Q: The target is a tetratricopeptide repeat protein from Bacillales: MSVDQNLLGKVLEKEGKIDEAILLYEENVEKGFDGSFPYDRLSIIYRKQGKFADEIRILEKAISVFEKVNKQRPDRDPKLHQYKKRLEKAKKLME

The starting binder is a nanobody, numbered sequentially along its chain: DVQLQASGGGSVQAGGSLRLSCVASQNINTFRWMGWYRQVPGSQRERVALIGNDATVYAGSVEGRFTISRDNAKNSIYLQMNNLKPEDSAVYYCRALKGRSYWGQGTQVTVSS

A model of the two together, with the target as the first chain:
């Protein structure tokens, strides 16, 4: 279900239907999907659109989710570090 | 504090049409998205359609038959359901995202063959 949603969002991005892809990714983010894909894609999309408040919101949600995933999961700590660094930069861009 | 009131369900024969309505207690312009979900007993709720400011998305099983729309003046979204099939029978729920997710009470759709 949520993995299928990410795959559909990827197809929509390739077809140039960015706003439709955003809707699907936002639904997965709201559910707290425990993989990096929707957070990675949405934060990049919102940065490109200059929507820094939305980028910050997504990064904050990503951090909250990854702090709660299994500590032994190999991507947990690298993604947390990445998201925190990106969040810091995004906040400075809004200043 | 957001209330969603769904209505318009009922019984119809296969091939028929129904129109669901969902009225929000607040200005829907402030919502990130709204949508329709459905649930049959023993299954999880599944997405039927989403609507945002700039886009709509449909489940593959309803694309071409269902249309989601919004009327900002009435703080409402709608689901026009055409060419209904028995497999469309479910409880339909309205959902909205504003900071957090809000759910309406369900409305039953029953499609007999």
């Amino acid at each position: 279900m949520s993995v299928d949603q990410n795959l559909l969002g990827k197809v929509l991005e390739k077809e140039g239907k960015i706003d439709e892809a955003i809707l699907l990714y936002e639904e997965n983010v709201e559910k707290g999907f425990d993989g990096s894909f929707p957070y990675d894609r949405l934060s990049i999309i919102y940065r490109k659109q200059g929507k820094f408040a939305d980028e910050i919101r997504i990064l904050e949600k990503a951090i909250s989710v990854f702090e709660k995933v299994n500590k032994q999961r190999p991507d947990r700590d690298p993604k947390l570090h990445q998201y925190k660094k990106r969040l810091e930069k995004a906040k400075k861009l809004m200043e | 504090d957001v209330q969603l009131q769904a209505s318009g369900g009922g019984s119809v024969q296969a091939g028929g049409s129904l129109r669901l309505s969902c009225v929000a207690s607040q200005n829907i312009n402030t919502f990130r998205w709204m949508g329709w979900y459905r649930q049959v007993p023993g299954s999880q709720r599944e997405r039927v359609a989403l609507i945002g400011n700039d886009a709509t998305v449909y489940a593959g099983s309803v694309e071409g038959r269902f249309t989601i729309s919004r009327d900002n003046a009435k703080n409402s979204i709608y689901l026009q359901m055409n060419n209904l099939k028995p497999e469309d029978s479910a409880v339909y729920y309205c959902r909205a995202l504003k900071g957090r997710s809000y759910w309406g009470q369900g409305t039953q759709v029953t499609v007999s063959s």

A: All structures and binding effects here are inferred by computation, not measured.

Q: Should the binder replacements R32N/A55V/L97N go into the affinity-maturation round?

A: No; they are predicted to undermine binding severely. In the starting binder, R32 in CDR1 lies against target E26 and R57 and forms a salt bridge with target D54. A55 in CDR2 touches target D19, E20 and L23, and L97 in CDR3 rests on target E30. The new design has no reliable pose, so the damage cannot be traced to any one replacement. The starting design remains the current lead.

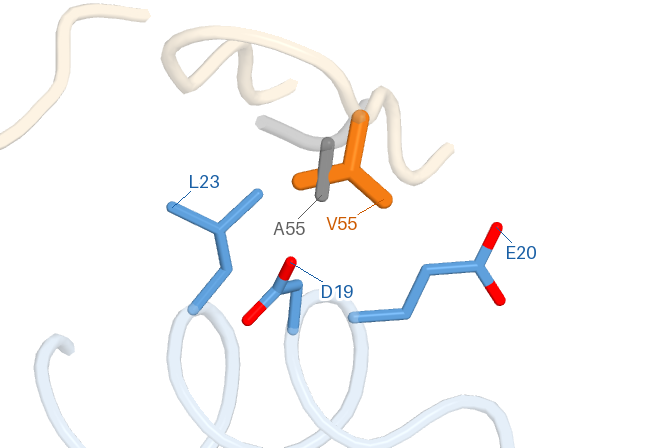
Binder A55V is shown beside target D19, E20 and L23, with the old side chain gray, the new one orange and target residues blue. Here and below, any dashes link polar atoms that lie close in one sampled model; the text counts only contacts that most of the models share.

Q: Does G52K/D54N undermine what the current lead already does well?

A: No, it builds on it, with better predicted binding. In CDR2, G52 hardly reaches target L23, whereas lysine lies against it. The binder's D54 sits against the similarly negative target D19, while neutral N54 keeps no lasting contact. Added packing and reduced repulsion could both help, although binder A55 loses its packing with target L23, and binder S101 with target E30. Both replacements are kept.

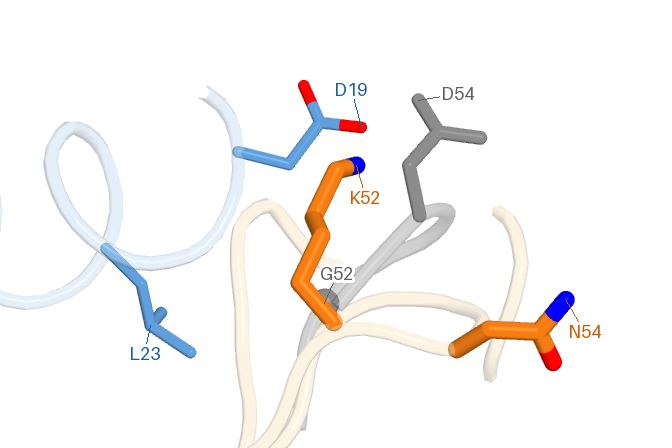
Binder G52K/D54N is shown with target D19 and L23.

Q: Does the L97N design still hold onto the target as well as before?

A: No, it is predicted to hold on less well. Asparagine stays against target E30 and adds a hydrogen bond to it. Binder R95 also gains a salt bridge to target E27, and binder S101 a backbone hydrogen bond to target E30. However, binder R32 loses its salt bridge with target D54, which may outweigh those gains. The current lead keeps L97.

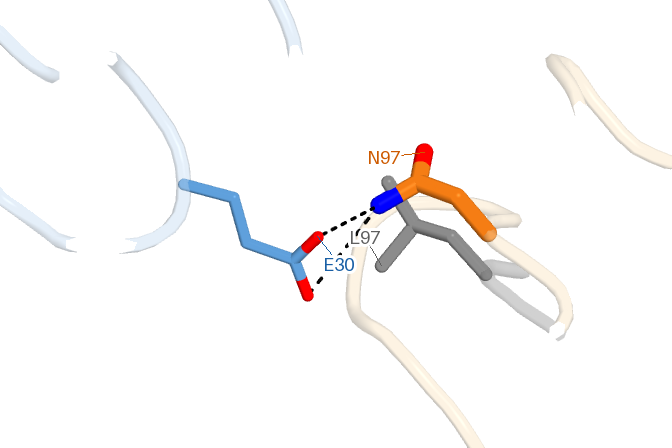
Binder L97N is shown with target E30.

Q: Is the T56S/S101G design worse at binding than the current lead?

A: No, it is predicted to be better. Before and after, binder position 56 in CDR2 only grazes target E20 and L23, as position 101 in CDR3 does target E30. Elsewhere, binder R32 picks up packing against target E26. Smaller residues may let the loops settle more comfortably, but the local contacts do not explain the gain. Both replacements carry forward.

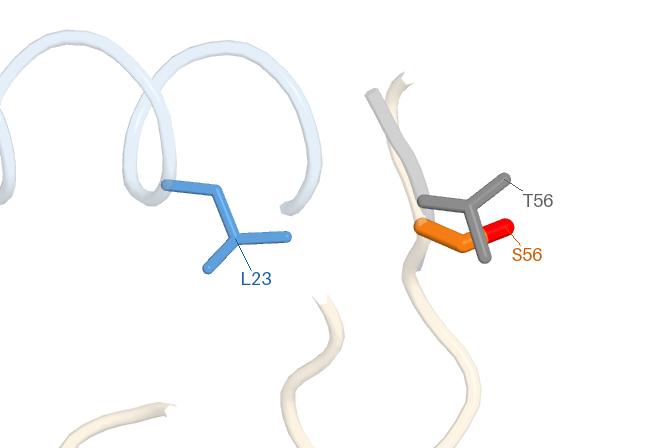
Binder T56S is shown with target L23.

Q: True or false: R32P/L97F would boost the binder's affinity.

A: False; predicted affinity drops sharply, and no dependable pose emerges. Proline cannot reproduce binder R32's salt bridge to target D54, and it restricts the CDR1 backbone. Phenylalanine puts a bulky ring where binder L97 meets target E30. Either could be responsible, and neither is kept.

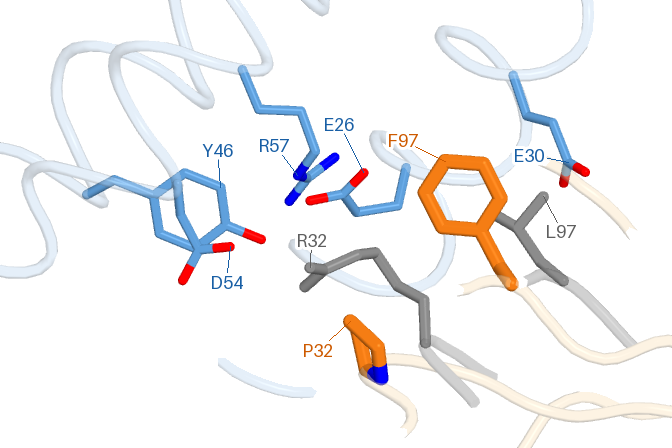
Binder R32P/L97F is shown with target E26, E30, Y46, D54 and R57.

Q: Should R32L/K52R go into the affinity-maturation round?

A: No; the pair seems to weaken binding in the predictions. Binder L32 still touches target E26 but gives up arginine's contact with target R57 and salt bridge to target D54. Binder R52 lies against target I22 as well as L23, with its positive charge near target K51. The lost contacts or that repulsion may account for the decline.

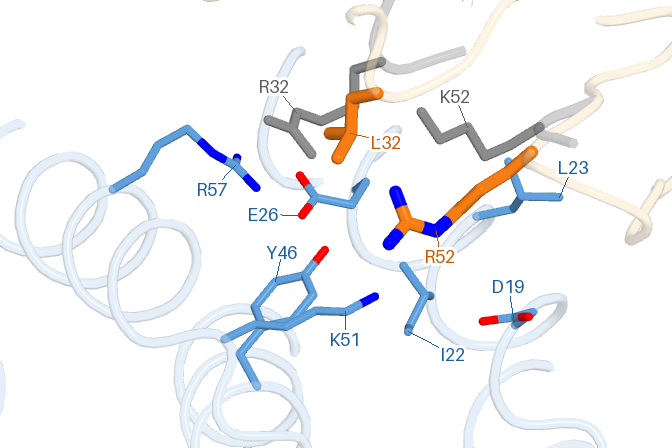
Binder R32L/K52R is shown with target I22, L23, E26, K51 and R57.

Q: Does I51M undermine what the current lead does well?

A: No, it is predicted to keep pace. Either side chain at this CDR2 position only skims target L23, which may explain the tolerance. Its binder neighbors L50 and K52 lose their packing against L23 without an evident cost. With no gain, I51 stays.

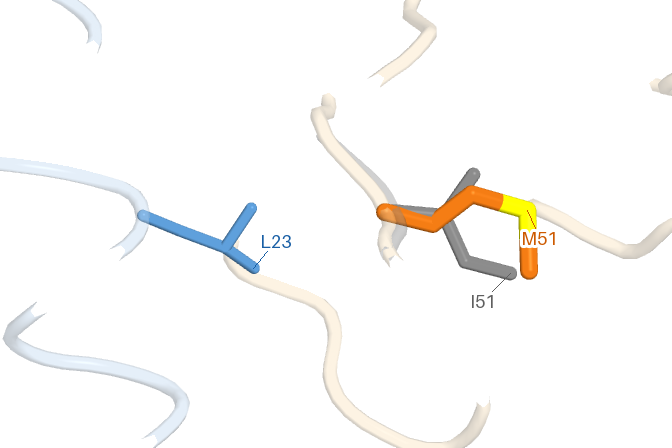
Binder I51M is shown with target L23.

Q: Does the R32I/L50M/L97N design still hold on as well as before?

A: Yes, and it is predicted to hold even better, becoming the current lead. Binder I32 still packs against target E26 and R57, losing the salt bridge to target D54 but also the like-charge pairing with R57. M50 in CDR2 covers target L23 and E27 as leucine does, and binder N97 trades packing for a hydrogen bond to target E30. Binder W33 shifts from target E27 to E26 and E30, and binder K52 reaches target D19. Since L97N alone is unfavorable in an earlier design, its partners may offset it or its effect may depend on context.

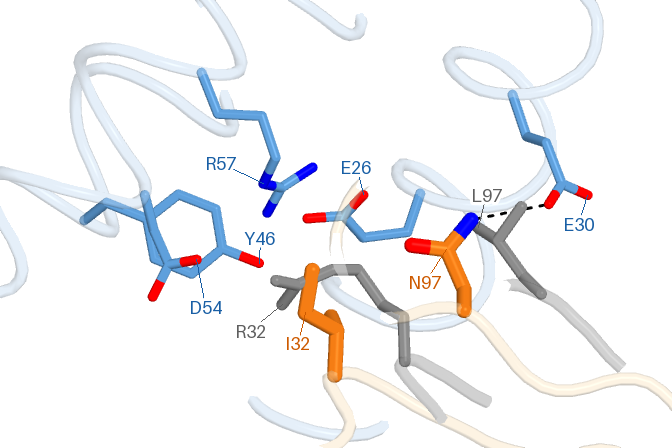
Binder R32I/L97N is shown with target E26, E30, Y46, D54 and R57.

Q: Is the A55G design worse at binding than the current lead?

A: No, its computed binding is better. The binder's alanine presses on target D19 and E20, while glycine only brushes these and L23. Removing the methyl group may ease crowding by the acidic side chains, or let CDR2 turn more easily. G55 is kept.

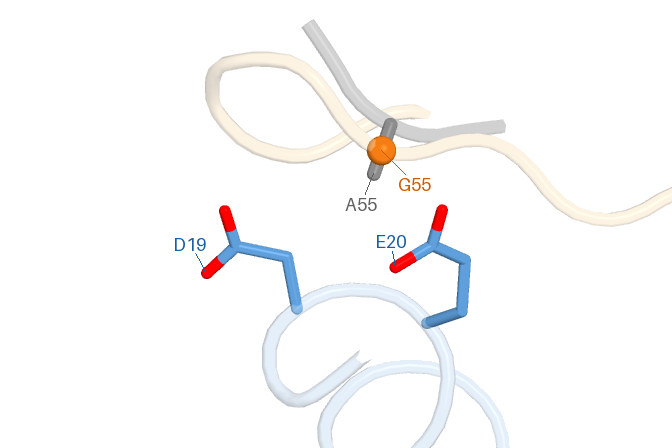
Binder A55G is shown with target D19 and E20.

Q: True or false: M50W would boost affinity.

A: False; modelled affinity falls a long way. Binder M50 fits against target L23 and E27, whereas the tryptophan design cannot be placed with confidence. A rigid double ring probably overfills a space that suits a slimmer, flexible chain. M50 stays.

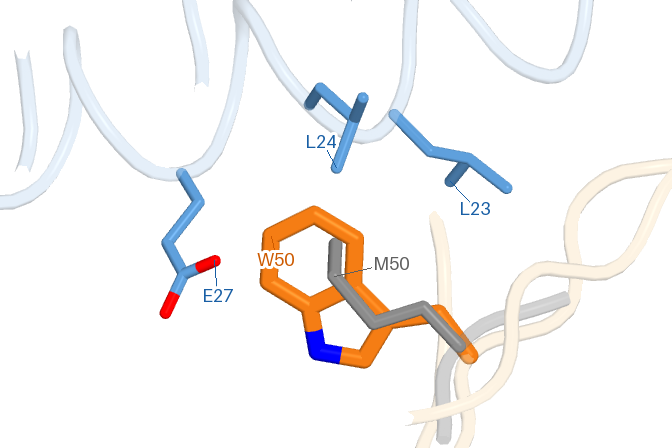
Binder M50W is shown with target L23, L24 and E27.

Q: Should S56W go into the affinity-maturation round?

A: No; it is expected to undermine binding badly. Binder S56 makes only glancing contact with target E20 and L23, yet tryptophan leaves no trustworthy pose. Light contact need not mean spare room: the large ring may collide with the target or distort CDR2.

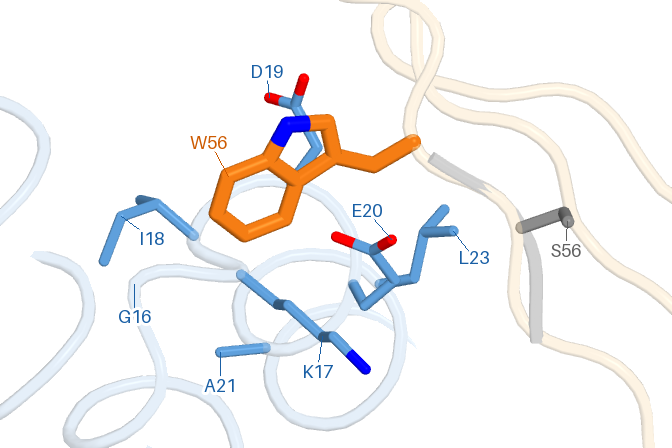
Binder S56W is laid onto the earlier design's pose, beside target G16, K17, I18, D19, E20, A21 and L23.

Q: Does G101T undermine what the current lead does well?

A: Yes, it undermines predicted binding. Threonine forms a hydrogen bond with target E30, which glycine scarcely touches, but binder W33 loses its packing against that same glutamate. The new bond may be worth less than the contact it displaces. G101 stays.

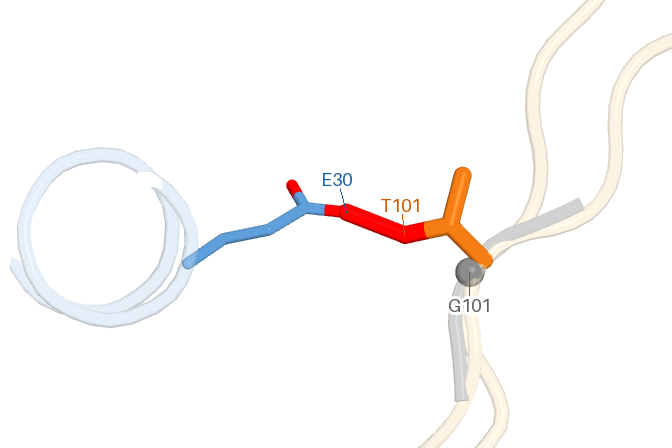
Binder G101T is shown with target E30.

Q: Does the I32P design still hold on as well as before?

A: No, its modelled hold is weaker. Proline retains isoleucine's contact with target R57 but loses the one with target E26. Its shorter reach or constrained backbone plausibly prevents it from spanning both. I32 stays.

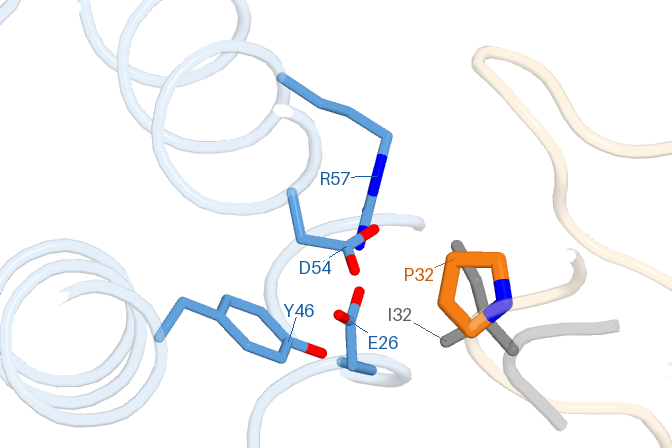
Binder I32P is shown with target E26, Y46, D54 and R57.

Q: Is the I32F/V57A/R95K design worse at binding than the current lead?

A: Yes, it is predicted to be far worse and is dropped. Binder F32 touches target R57 but no longer E26. In CDR2, V57 covers target E20, L23 and L24, while alanine reaches only L23. K95 in CDR3 preserves the salt bridge to target E30. In the binder's framework, Y37 gains packing with target E27, but R47 loses its hydrogen bond to target Q5. Thinner packing is a likely cause, though no replacement is isolated.

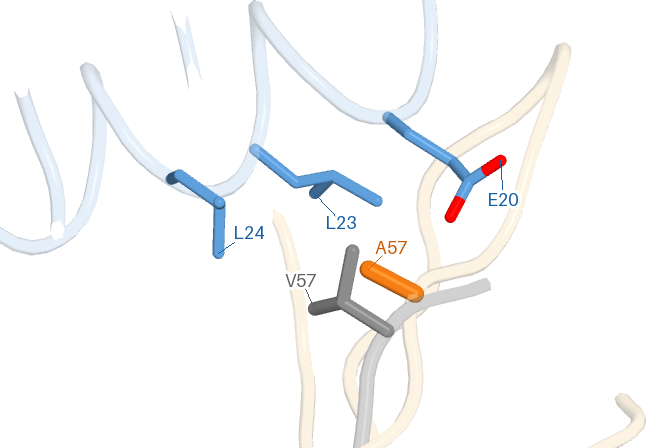
Binder V57A is shown with target E20, L23 and L24.

Q: True or false: G55N/S56V would boost affinity.

A: False; computed affinity goes down steeply. Binder N55 presses on target D19, which glycine only brushes, while V56 remains as marginal as serine. Binder N97 gains packing with target E30, but binder W33 loses target E26, and binder K52 parts from target I22 and the like-charged K51. Larger residues may be unsettling the CDR2 turn. Neither is kept.

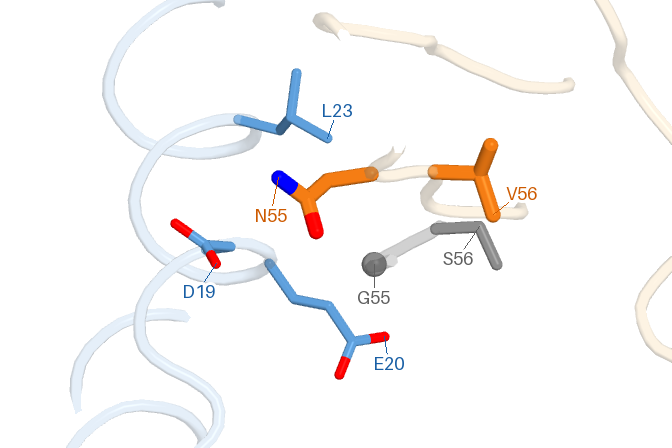
Binder G55N/S56V is shown with target D19, E20 and L23.

Q: Should I32N/S56T go into the affinity-maturation round?

A: No; the predictions point to weaker binding. Binder N32 leaves target E26 and R57 for target Y46 and D54, forming a hydrogen bond with Y46. Binder T56, like serine, hardly meets the target. Hydrogen bonds disappear between binder Y37 and target E27 and between binder N97 and target E30, and binder M50 comes off E27. The new polar contact may come at the expense of the wider fit.

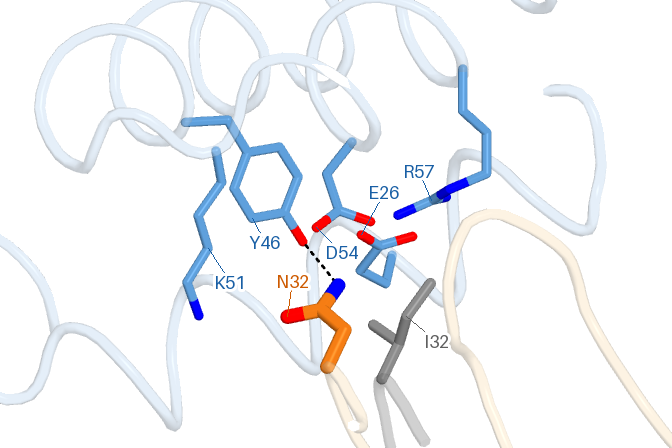
Binder I32N is shown with target E26, Y46, K51, D54 and R57.

Q: Does M50L/G55A undermine what the current lead does well?

A: Yes, predicted binding suffers, so both reversions are dropped. Binder L50 touches target L23 and E27 just as methionine does, while binder A55 again presses on target D19 and E20. The earlier preference for glycine could explain this, leaving methionine's advantage over leucine unsettled.

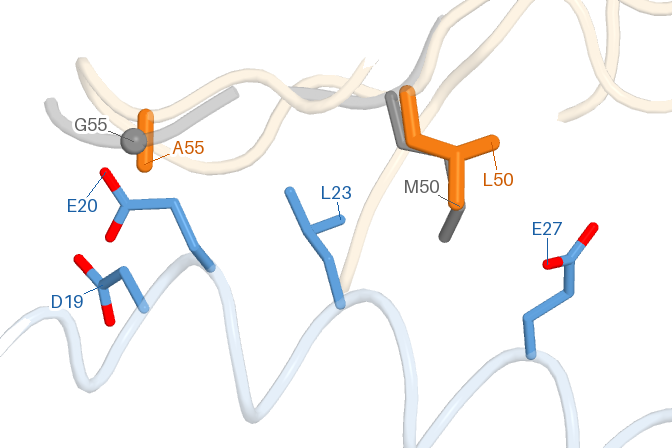
Binder M50L/G55A is shown with target D19, E20, L23 and E27.

Q: Which design is best overall?

A: The one carrying R32I/L50M/G52K/D54N/A55G/T56S/L97N/S101G. It has a confidently modelled interface and is predicted to bind far better than the starting design.

Its sequence is: DVQLQASGGGSVQAGGSLRLSCVASQNINTFIWMGWYRQVPGSQRERVAMIKNNGSVYAGSVEGRFTISRDNAKNSIYLQMNNLKPEDSAVYYCRANKGRGYWGQGTQVTVSS

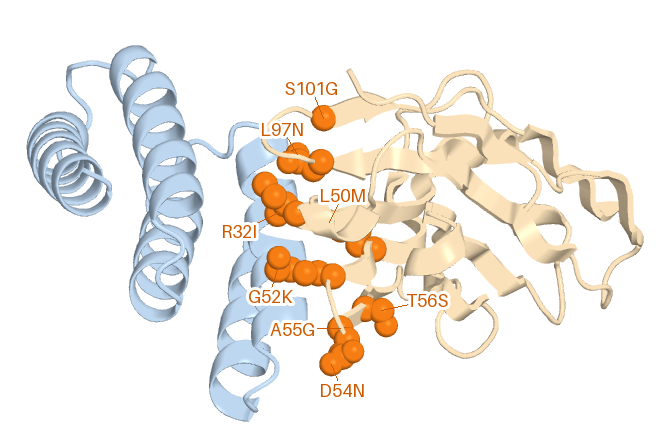
The whole final complex is shown with the target pale blue, the binder pale orange and the side chains that differ from the start as orange spheres.

Q: What does this target want from a binder?

A: The predictions favor nonpolar packing around target L23, with polar partners for the nearby helical glutamates. Binder W33, M50, V57 and the long chain of K52 gather on L23. Binder Y37 and R47 meet target E27 with a hydrogen bond and a salt bridge, and binder N97 and R95 do the same for target E30, although N97 shows no benefit alone. At binder position 32, isoleucine spanning target E26 and R57 is favored over proline; the other comparisons there involve additional replacements.

At the edges, the predictions favor small binder residues, with glycine at 55 and 101 and serine at 56, and possibly a neutral residue at 54, near target D19. They argue against tryptophan at binder positions 50 or 56, added bulk in the CDR2 turn, and new hydrogen bonds that cost established contacts elsewhere.